Design review of a minibinder against a Desulfomonile tiedjei transglycosylase

The target is a transglycosylase SLT domain-containing protein from Desulfomonile tiedjei.

Target sequence: MIRGVTLALGLYLAIATGSANAAPRYNPDALVICAQIISELTEGRLNTKDAEAISLAIAEAANKTFGSVTAGDMWLYMAIAYIESGFKVNVINYQNCRGMFQIHAPSWASKFGVRYAELLNPRTNAEIGIRVFKYYLGLYKHIIPTLSAYNSDHPRAATGYAYAVLNIRKKIMKRYIEIYRSLHESRRAMVID

The site includes the helical stretch from R169 to R188, which mixes basic side chains with M173, I177 and Y180. Beside it lie two more target patches, one around N27 and D29, the other around T70, G72 and W75.

The starting binder has 63 residues: MKKEKKKKIEKLVDEILKQLEEMAKDDDFDYDEVSNLAKALFFYMEGDDEGFMKMIKKIEKEK

The two are predicted to dock like this:
């Protein structure tokens, strides 16, 4: 049957009804598919509502930071969050990297005008994480040195991390295409000639 | 009117999905090409046929 569509119905309706005046427009099908993938990557640790909220937080952060969001952008940011934390929102490591994007609070909190505690809020964490990514993309222009710098503050010190992120992005892309085909074929089958 | 364009766009979407599937199997990936194909797919999902076709032409010219 239609996998993924039933999981994220609440997200679909919220986006369709709530975006007219304030929030940027997002493709609800893309967000639903991304939420399904987050749920699969976390092996059910996140309930449906939390996976949907993370998908939306990432899309909102991307749109706020870059003025748009594509499916490919979503796959990349999801890959970063997966590698950094497995989408765990309340983690702090020994260097005071915080939340699902593992933002180094000493380096970035003051620069972006947020308190350390705010970096444990998933919406704030996604926003700041994607702004950090944009900062390094502006410096290094290309994805591999940008990802290396995201992890290490150096364009070549963590290329292994960069390839790991890109490999996860490929896995997310593959799963996204599978879910998208199933949804698209199910909708065609519902059309009466 | 626009029925032939819609049928053409559906065929192009199927080709994009095939191409993304082939790229997902390959160890030699090109993330810029993936990003362009995903962007075209995103335009299609939003119903933005003009944005979709502009992106397709950009992709074809860069080959």
């Amino acid at each position: 049957m239609i996998r993924g569509v039933t999981l994220a119905l609440g997200l679909y309706l919220a986006i369709a009804t709530g975006s007219a005046n304030a929030a940027p427009r997002y493709n609800p099908d893309a967000l639903v598919i991304c939420a399904q993938i987050i749920s699969e990557l976390t092996e059910g640790r996140l309930n449906t509502k939390d996976a949907e909220a993370i998908s939306l937080a990432i899309a909102e952060a991307a749109n706020k930071t870059f003025g748009s969001v594509t499916a490919g952008d979503m796959w990349l940011y999801m890959a970063i969050a997966y590698i950094e934390s497995g989408f765990k929102v309340n983690v702090i490591n020994y260097q005071n990297c915080r939340g699902m994007f593992q933002i180094h609070a000493p380096s970035w909190a003051s620069k972006f005008g947020v308190r350390y505690a705010e970096l444990l809020n998933p919406r704030t964490n996604a926003e700041i994480g994607i702004r950090v990514f944009k900062y390094y993309l502006g410096l290094y222009k290309h994805i591999i040195p940008t990802l290396s710098a995201y992890n290490s503050d150096h364009p070549r010190a963590a290329t292994g991390y960069a390839y790991a992120v890109l490999n996860i992005r490929k896995k997310i892309m593959k799963r996204y295409i599978e879910i998208y085909r199933s949804l698209h074929e199910s909708r065609r089958a519902m059309v009466i000639d | 009117m626009k029925k032939e364009k819609k049928k053409k766009i559906e065929k192009l979407v199927d080709e994009i999905l095939k191409q993304l599937e082939e790229m997902a199997k390959d160890d030699d990936f090109d993330y810029d090409e993936v990003s362009n194909l995903a962007k075209a797919l995103f335009f299609y999902m939003e119903g933005d046929d003009e944005g979709f076709m502009k992106m397709i032409k950009k992709i074809e010219k860069e080959k």

Its first two helices and their connecting loop form the interface. Every structure and outcome described here comes from computation, not measurement. Each mutant is made from the current lead and compared with it.

The F42E mutant is predicted to gain affinity. In the binder's second helix, F42 rests against the target's A30 and T70, whereas glutamate lies against N27 and hydrogen-bonds to the backbone of A71. A polar side chain plausibly suits these neighbours better. The pose also shifts, bringing binder V13 onto target H184 and breaking the bond from binder S35 to target R169, so the benefit may not be purely local. This becomes the current lead.

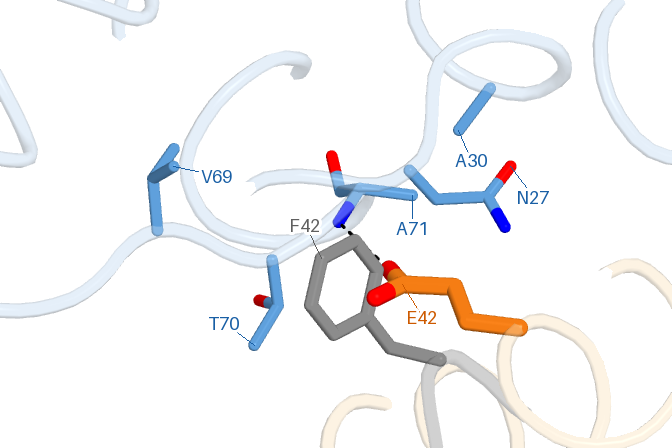
F42E near target N27, T70 and A71, with the old side chain gray, the new one orange and target residues blue. These views use one predicted model apiece and draw its polar contacts as dashes; some don't hold up in repeat predictions, and the text doesn't count them.

The change M45F brings a steep decline in predicted binding. M45, also in the second helix, sits against the target's D29 and Y180. With phenylalanine, no reliable bound arrangement emerges. A broad, rigid ring may not fit where a flexible chain does.

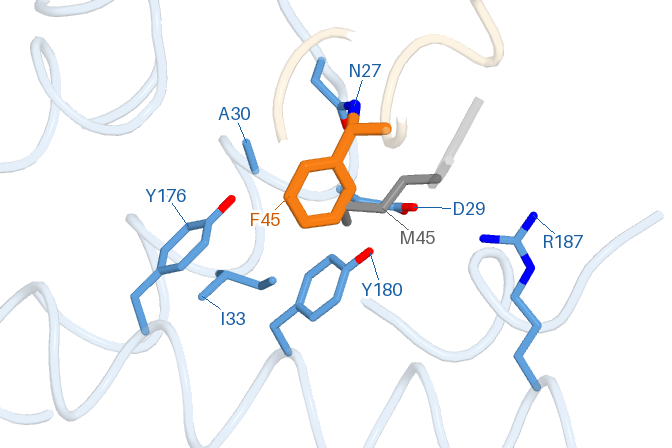
M45F beside target D29, I33 and Y180.

If E42I is made, the binder is expected to bind far worse. Isoleucine cannot reproduce the glutamate's hydrogen bond to the target's A71 backbone, and the binder's placement becomes uncertain. As with the original phenylalanine, a nonpolar group seems poorly matched to this spot.

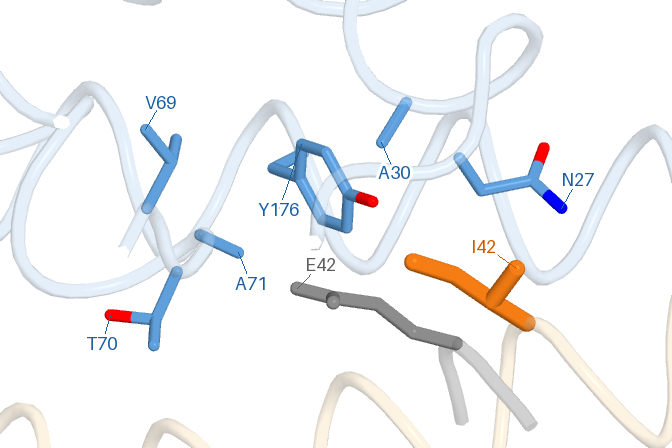
E42I among target N27, T70 and A71.

With D14Q/L20V, the modelled complex forms much less readily. Both changes are in the first helix, where D14 makes a salt bridge to target R188 and L20 covers target M173 and I177. One removes a charge and the other shortens a hydrophobic side chain. The mutant has no dependable pose, and either change could be responsible.

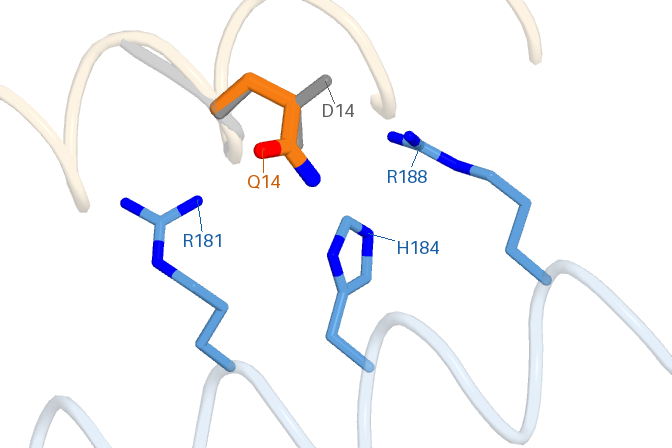
D14Q near target H184 and R188, with the mutant laid onto the earlier design's pose.

The F29E/E42K mutant is predicted to lose much of its affinity, and it finds no convincing position on the target. The binder's loop residue F29 gives up a ring that lies against target K170 and M173, while the charge at position 42, next to target N27, is reversed. The two effects cannot be separated.

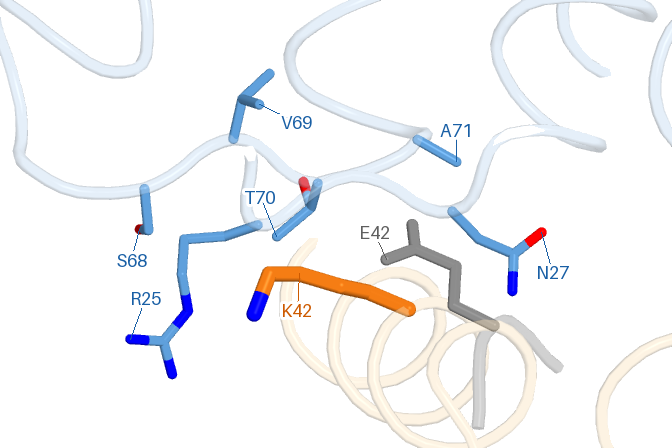
E42K near target R25, N27 and A71.

For S35N, the computed outcome is a large improvement. The serine, in the second helix, only grazes target T70. Asparagine rests against T70 and hydrogen-bonds both to it and to the backbone of G72, while binder Y31 gains contact with target W75. The longer amide appears to reach polar partners that serine cannot. S35N joins F42E in the current lead.

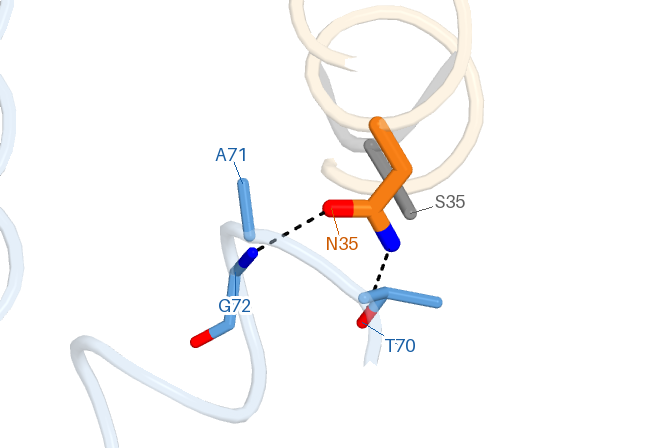
S35N beside target T70, A71 and G72.

If M45N is made, predicted binding is far worse. Asparagine stays against target Y180 and hydrogen-bonds to it and to D29, but binder D14 and Y44 both lose their hydrogen bonds to target H184. The new polar contacts apparently do not make up for the lost nonpolar bulk and the disturbance nearby.

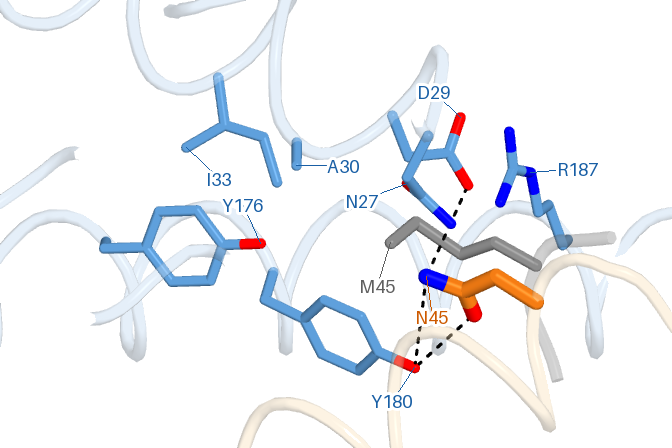
M45N beside target D29 and Y180.

Upon E21Q/V34I, the complex is expected to form much less readily. In the first helix, Q21 still touches target I177, but the salt bridge to R181 becomes a neutral hydrogen bond. In the second, I34 keeps valine's contact with target M173 and loses W75, as does binder Y31. New hydrogen bonds elsewhere do not compensate. Weaker charge pairing and disturbed packing are both possible causes.

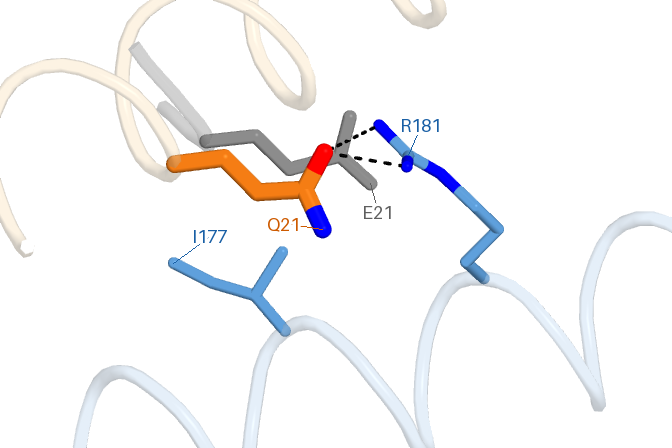
E21Q beside target I177 and R181.

The L17F mutant suffers a large loss of predicted affinity. L17 projects from the first helix onto the target's Y180 and R181, and with phenylalanine there the binder cannot be placed with confidence. The ring is probably too bulky for the space between the helices.

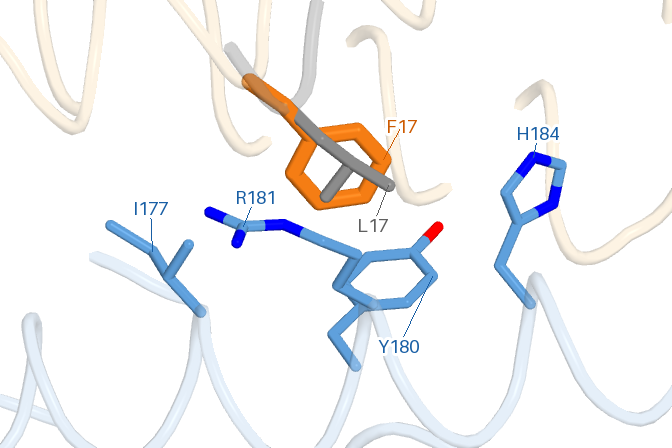
L17F among target I177, Y180, R181 and H184.

The paired change F29T/Y31W improves computed binding. In the binder's loop, threonine trades phenylalanine's contact with target M173 for a hydrogen bond to K170. Tryptophan keeps tyrosine's contacts with target G72, W75, R169 and M173 and adds K170. Binder A24 now reaches M173, although binder D27 loses its salt bridge to K170. The larger ring may fill space freed by the smaller loop residue, but neither change is tested alone. Both enter the current lead.

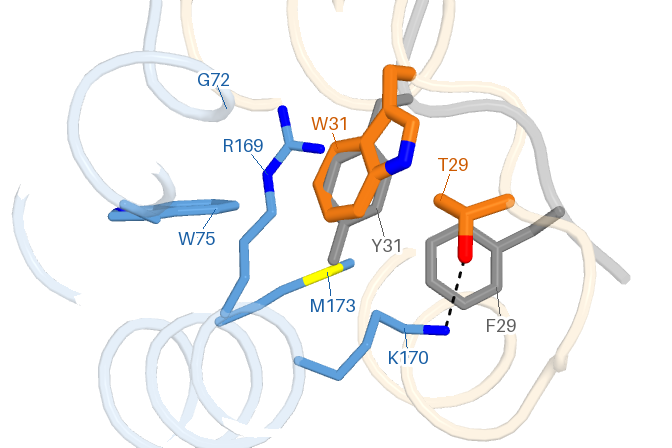
Y31W and F29T near target G72, W75, R169, K170 and M173.

If K7I is made, the binder is predicted to bind about equally well. Neither side chain at this first-helix position makes lasting contact with the target, which fits the lack of effect. The current lead keeps K7.

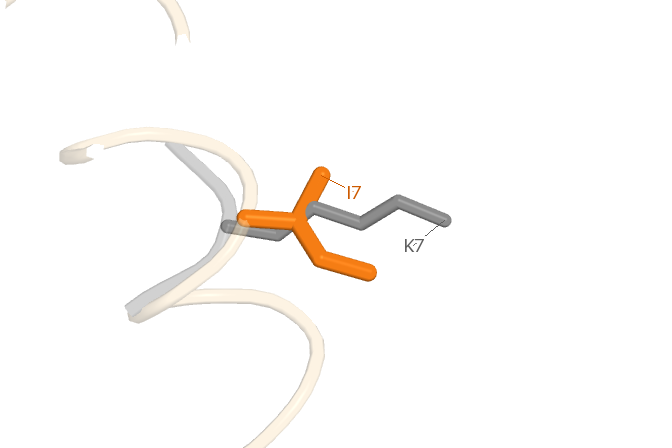
K7I, with no target residue close enough to be drawn.

With M45L, the modelled complex forms about as readily. Leucine preserves the packing against target D29 and Y180, though the backbone hydrogen bond to R187 is absent. Set beside phenylalanine and asparagine, this suggests that the position needs a medium-sized aliphatic side chain. The current lead keeps methionine.

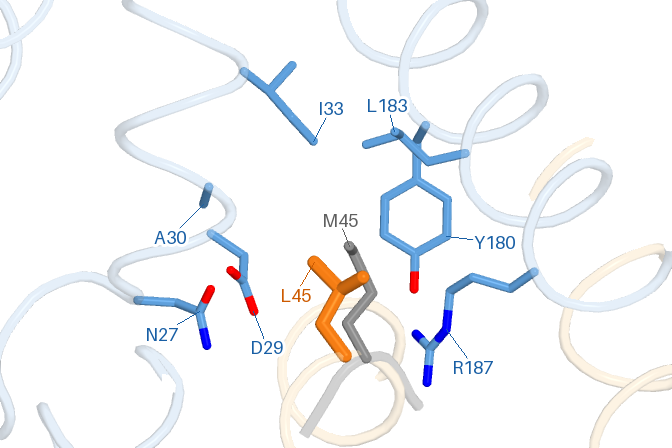
M45L near target D29, Y180 and R187.

The K25E/M45L mutant is expected to keep roughly the affinity of the current lead. In the first helix, K25 has no stable partner, while E25 forms a salt bridge with target K174. L45 again lies against target D29 and Y180, this time retaining the backbone bond to R187. The added charge pair brings no evident benefit, and neither change is kept.

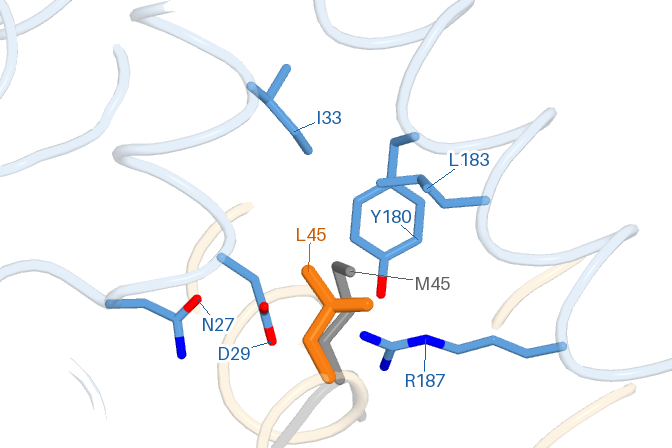
M45L near target D29, I33, Y180 and R187.

The result of N35M/E42D is a decline in predicted binding. Methionine touches target G72 but loses asparagine's hydrogen bonds to T70 and G72. Aspartate bonds to the target's A71 backbone but gives up glutamate's contact with N27. Given the gain from S35N, losing the amide is a reasonable suspect, although the shorter acid may contribute.

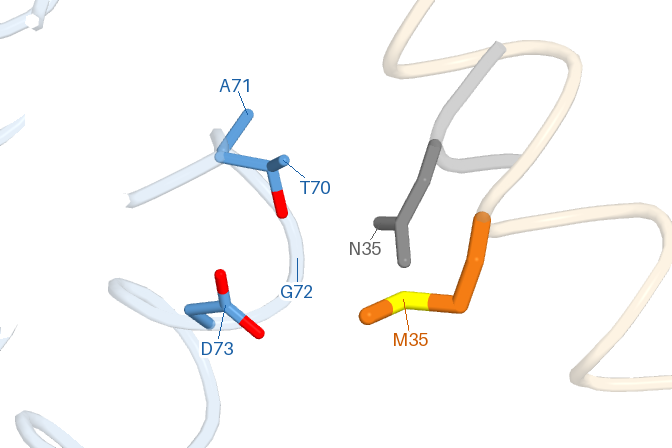
N35M beside target T70, A71 and G72.

If K25E is made alone, computed binding is about the same. The salt bridge to target K174 appears again, while binder E10 loses its hydrogen bond to target H184. A charge pair at the edge of an interface may gain little over contact with water. The current lead keeps K25.

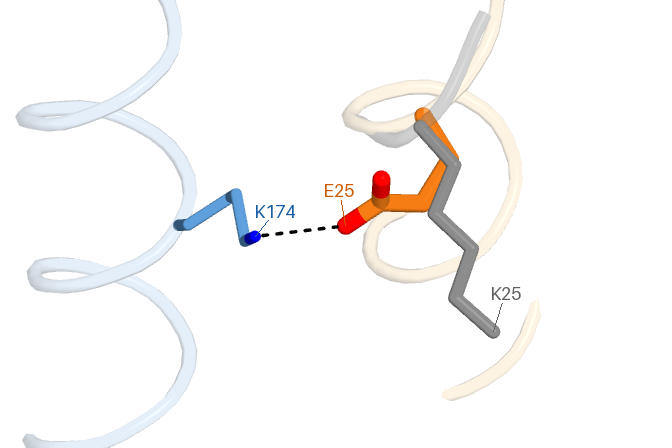
K25E beside target K174.

Upon M23Q, the complex is predicted to form about as readily. Both side chains only brush target K170 and M173 from the first helix, so little packing is at stake. The backbone bond from binder M45 to target R187 disappears without apparent cost. The change is not kept.

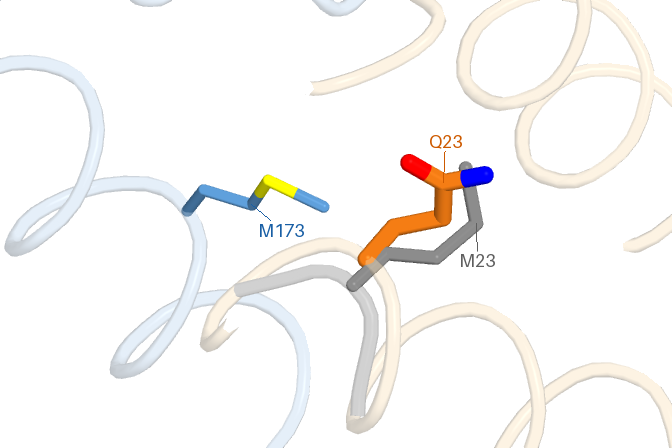
M23Q beside target M173.

The M45L/M55T mutant is expected to retain about the same affinity. L45 once more covers target D29 and Y180, and position 55, in the third helix, has no persistent target contact with either side chain. The current lead stands.

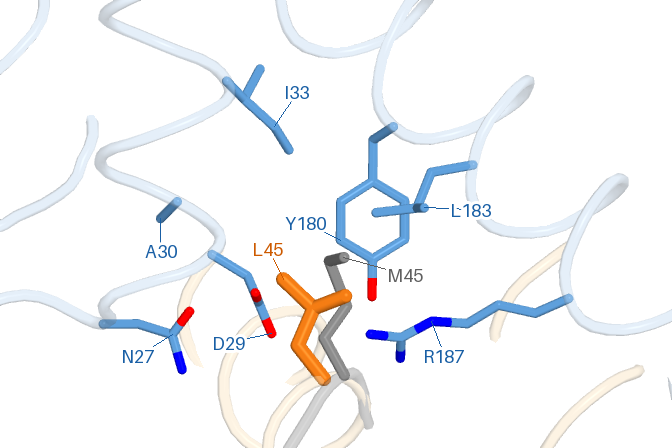
M45L among target D29, Y180, L183 and R187.

The best design overall is F29T/Y31W/S35N/F42E. It has a confidently modelled interface and is predicted to bind far better than the starting design.

Final sequence: MKKEKKKKIEKLVDEILKQLEEMAKDDDTDWDEVNNLAKALEFYMEGDDEGFMKMIKKIEKEK

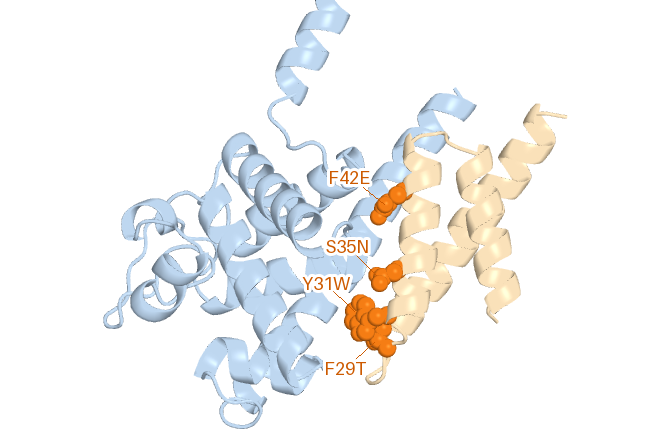
The whole final complex, with the target pale blue, the binder pale orange and side chains that differ from the start shown as orange spheres.

The predictions favor a binder with closely fitted hydrophobic side chains along the target's M173, I177 and Y180, and polar ones facing N27 and the T70 to G72 stretch. On the binder, the clearest preferences are asparagine at 35, for its hydrogen bonds to target T70 and G72, and glutamate at 42, beside target N27. Leucine suits 17, and methionine or leucine suits 45, both against target Y180. Tryptophan at 31, spanning target W75 to M173, is favored together with threonine at 29.

Binder D14 and E21, paired with target R188 and R181, are worth retaining, as are binder L20 and V34, though the evidence for each comes from double mutants. Binder positions 7, 23, 25 and 55 tolerate the changes tried. The predictions argue against phenylalanine at 17 or 45, asparagine at 45, and nonpolar residues at 42. They also caution against counting a new hydrogen bond or salt bridge as a gain in itself, especially where it replaces hydrophobic packing.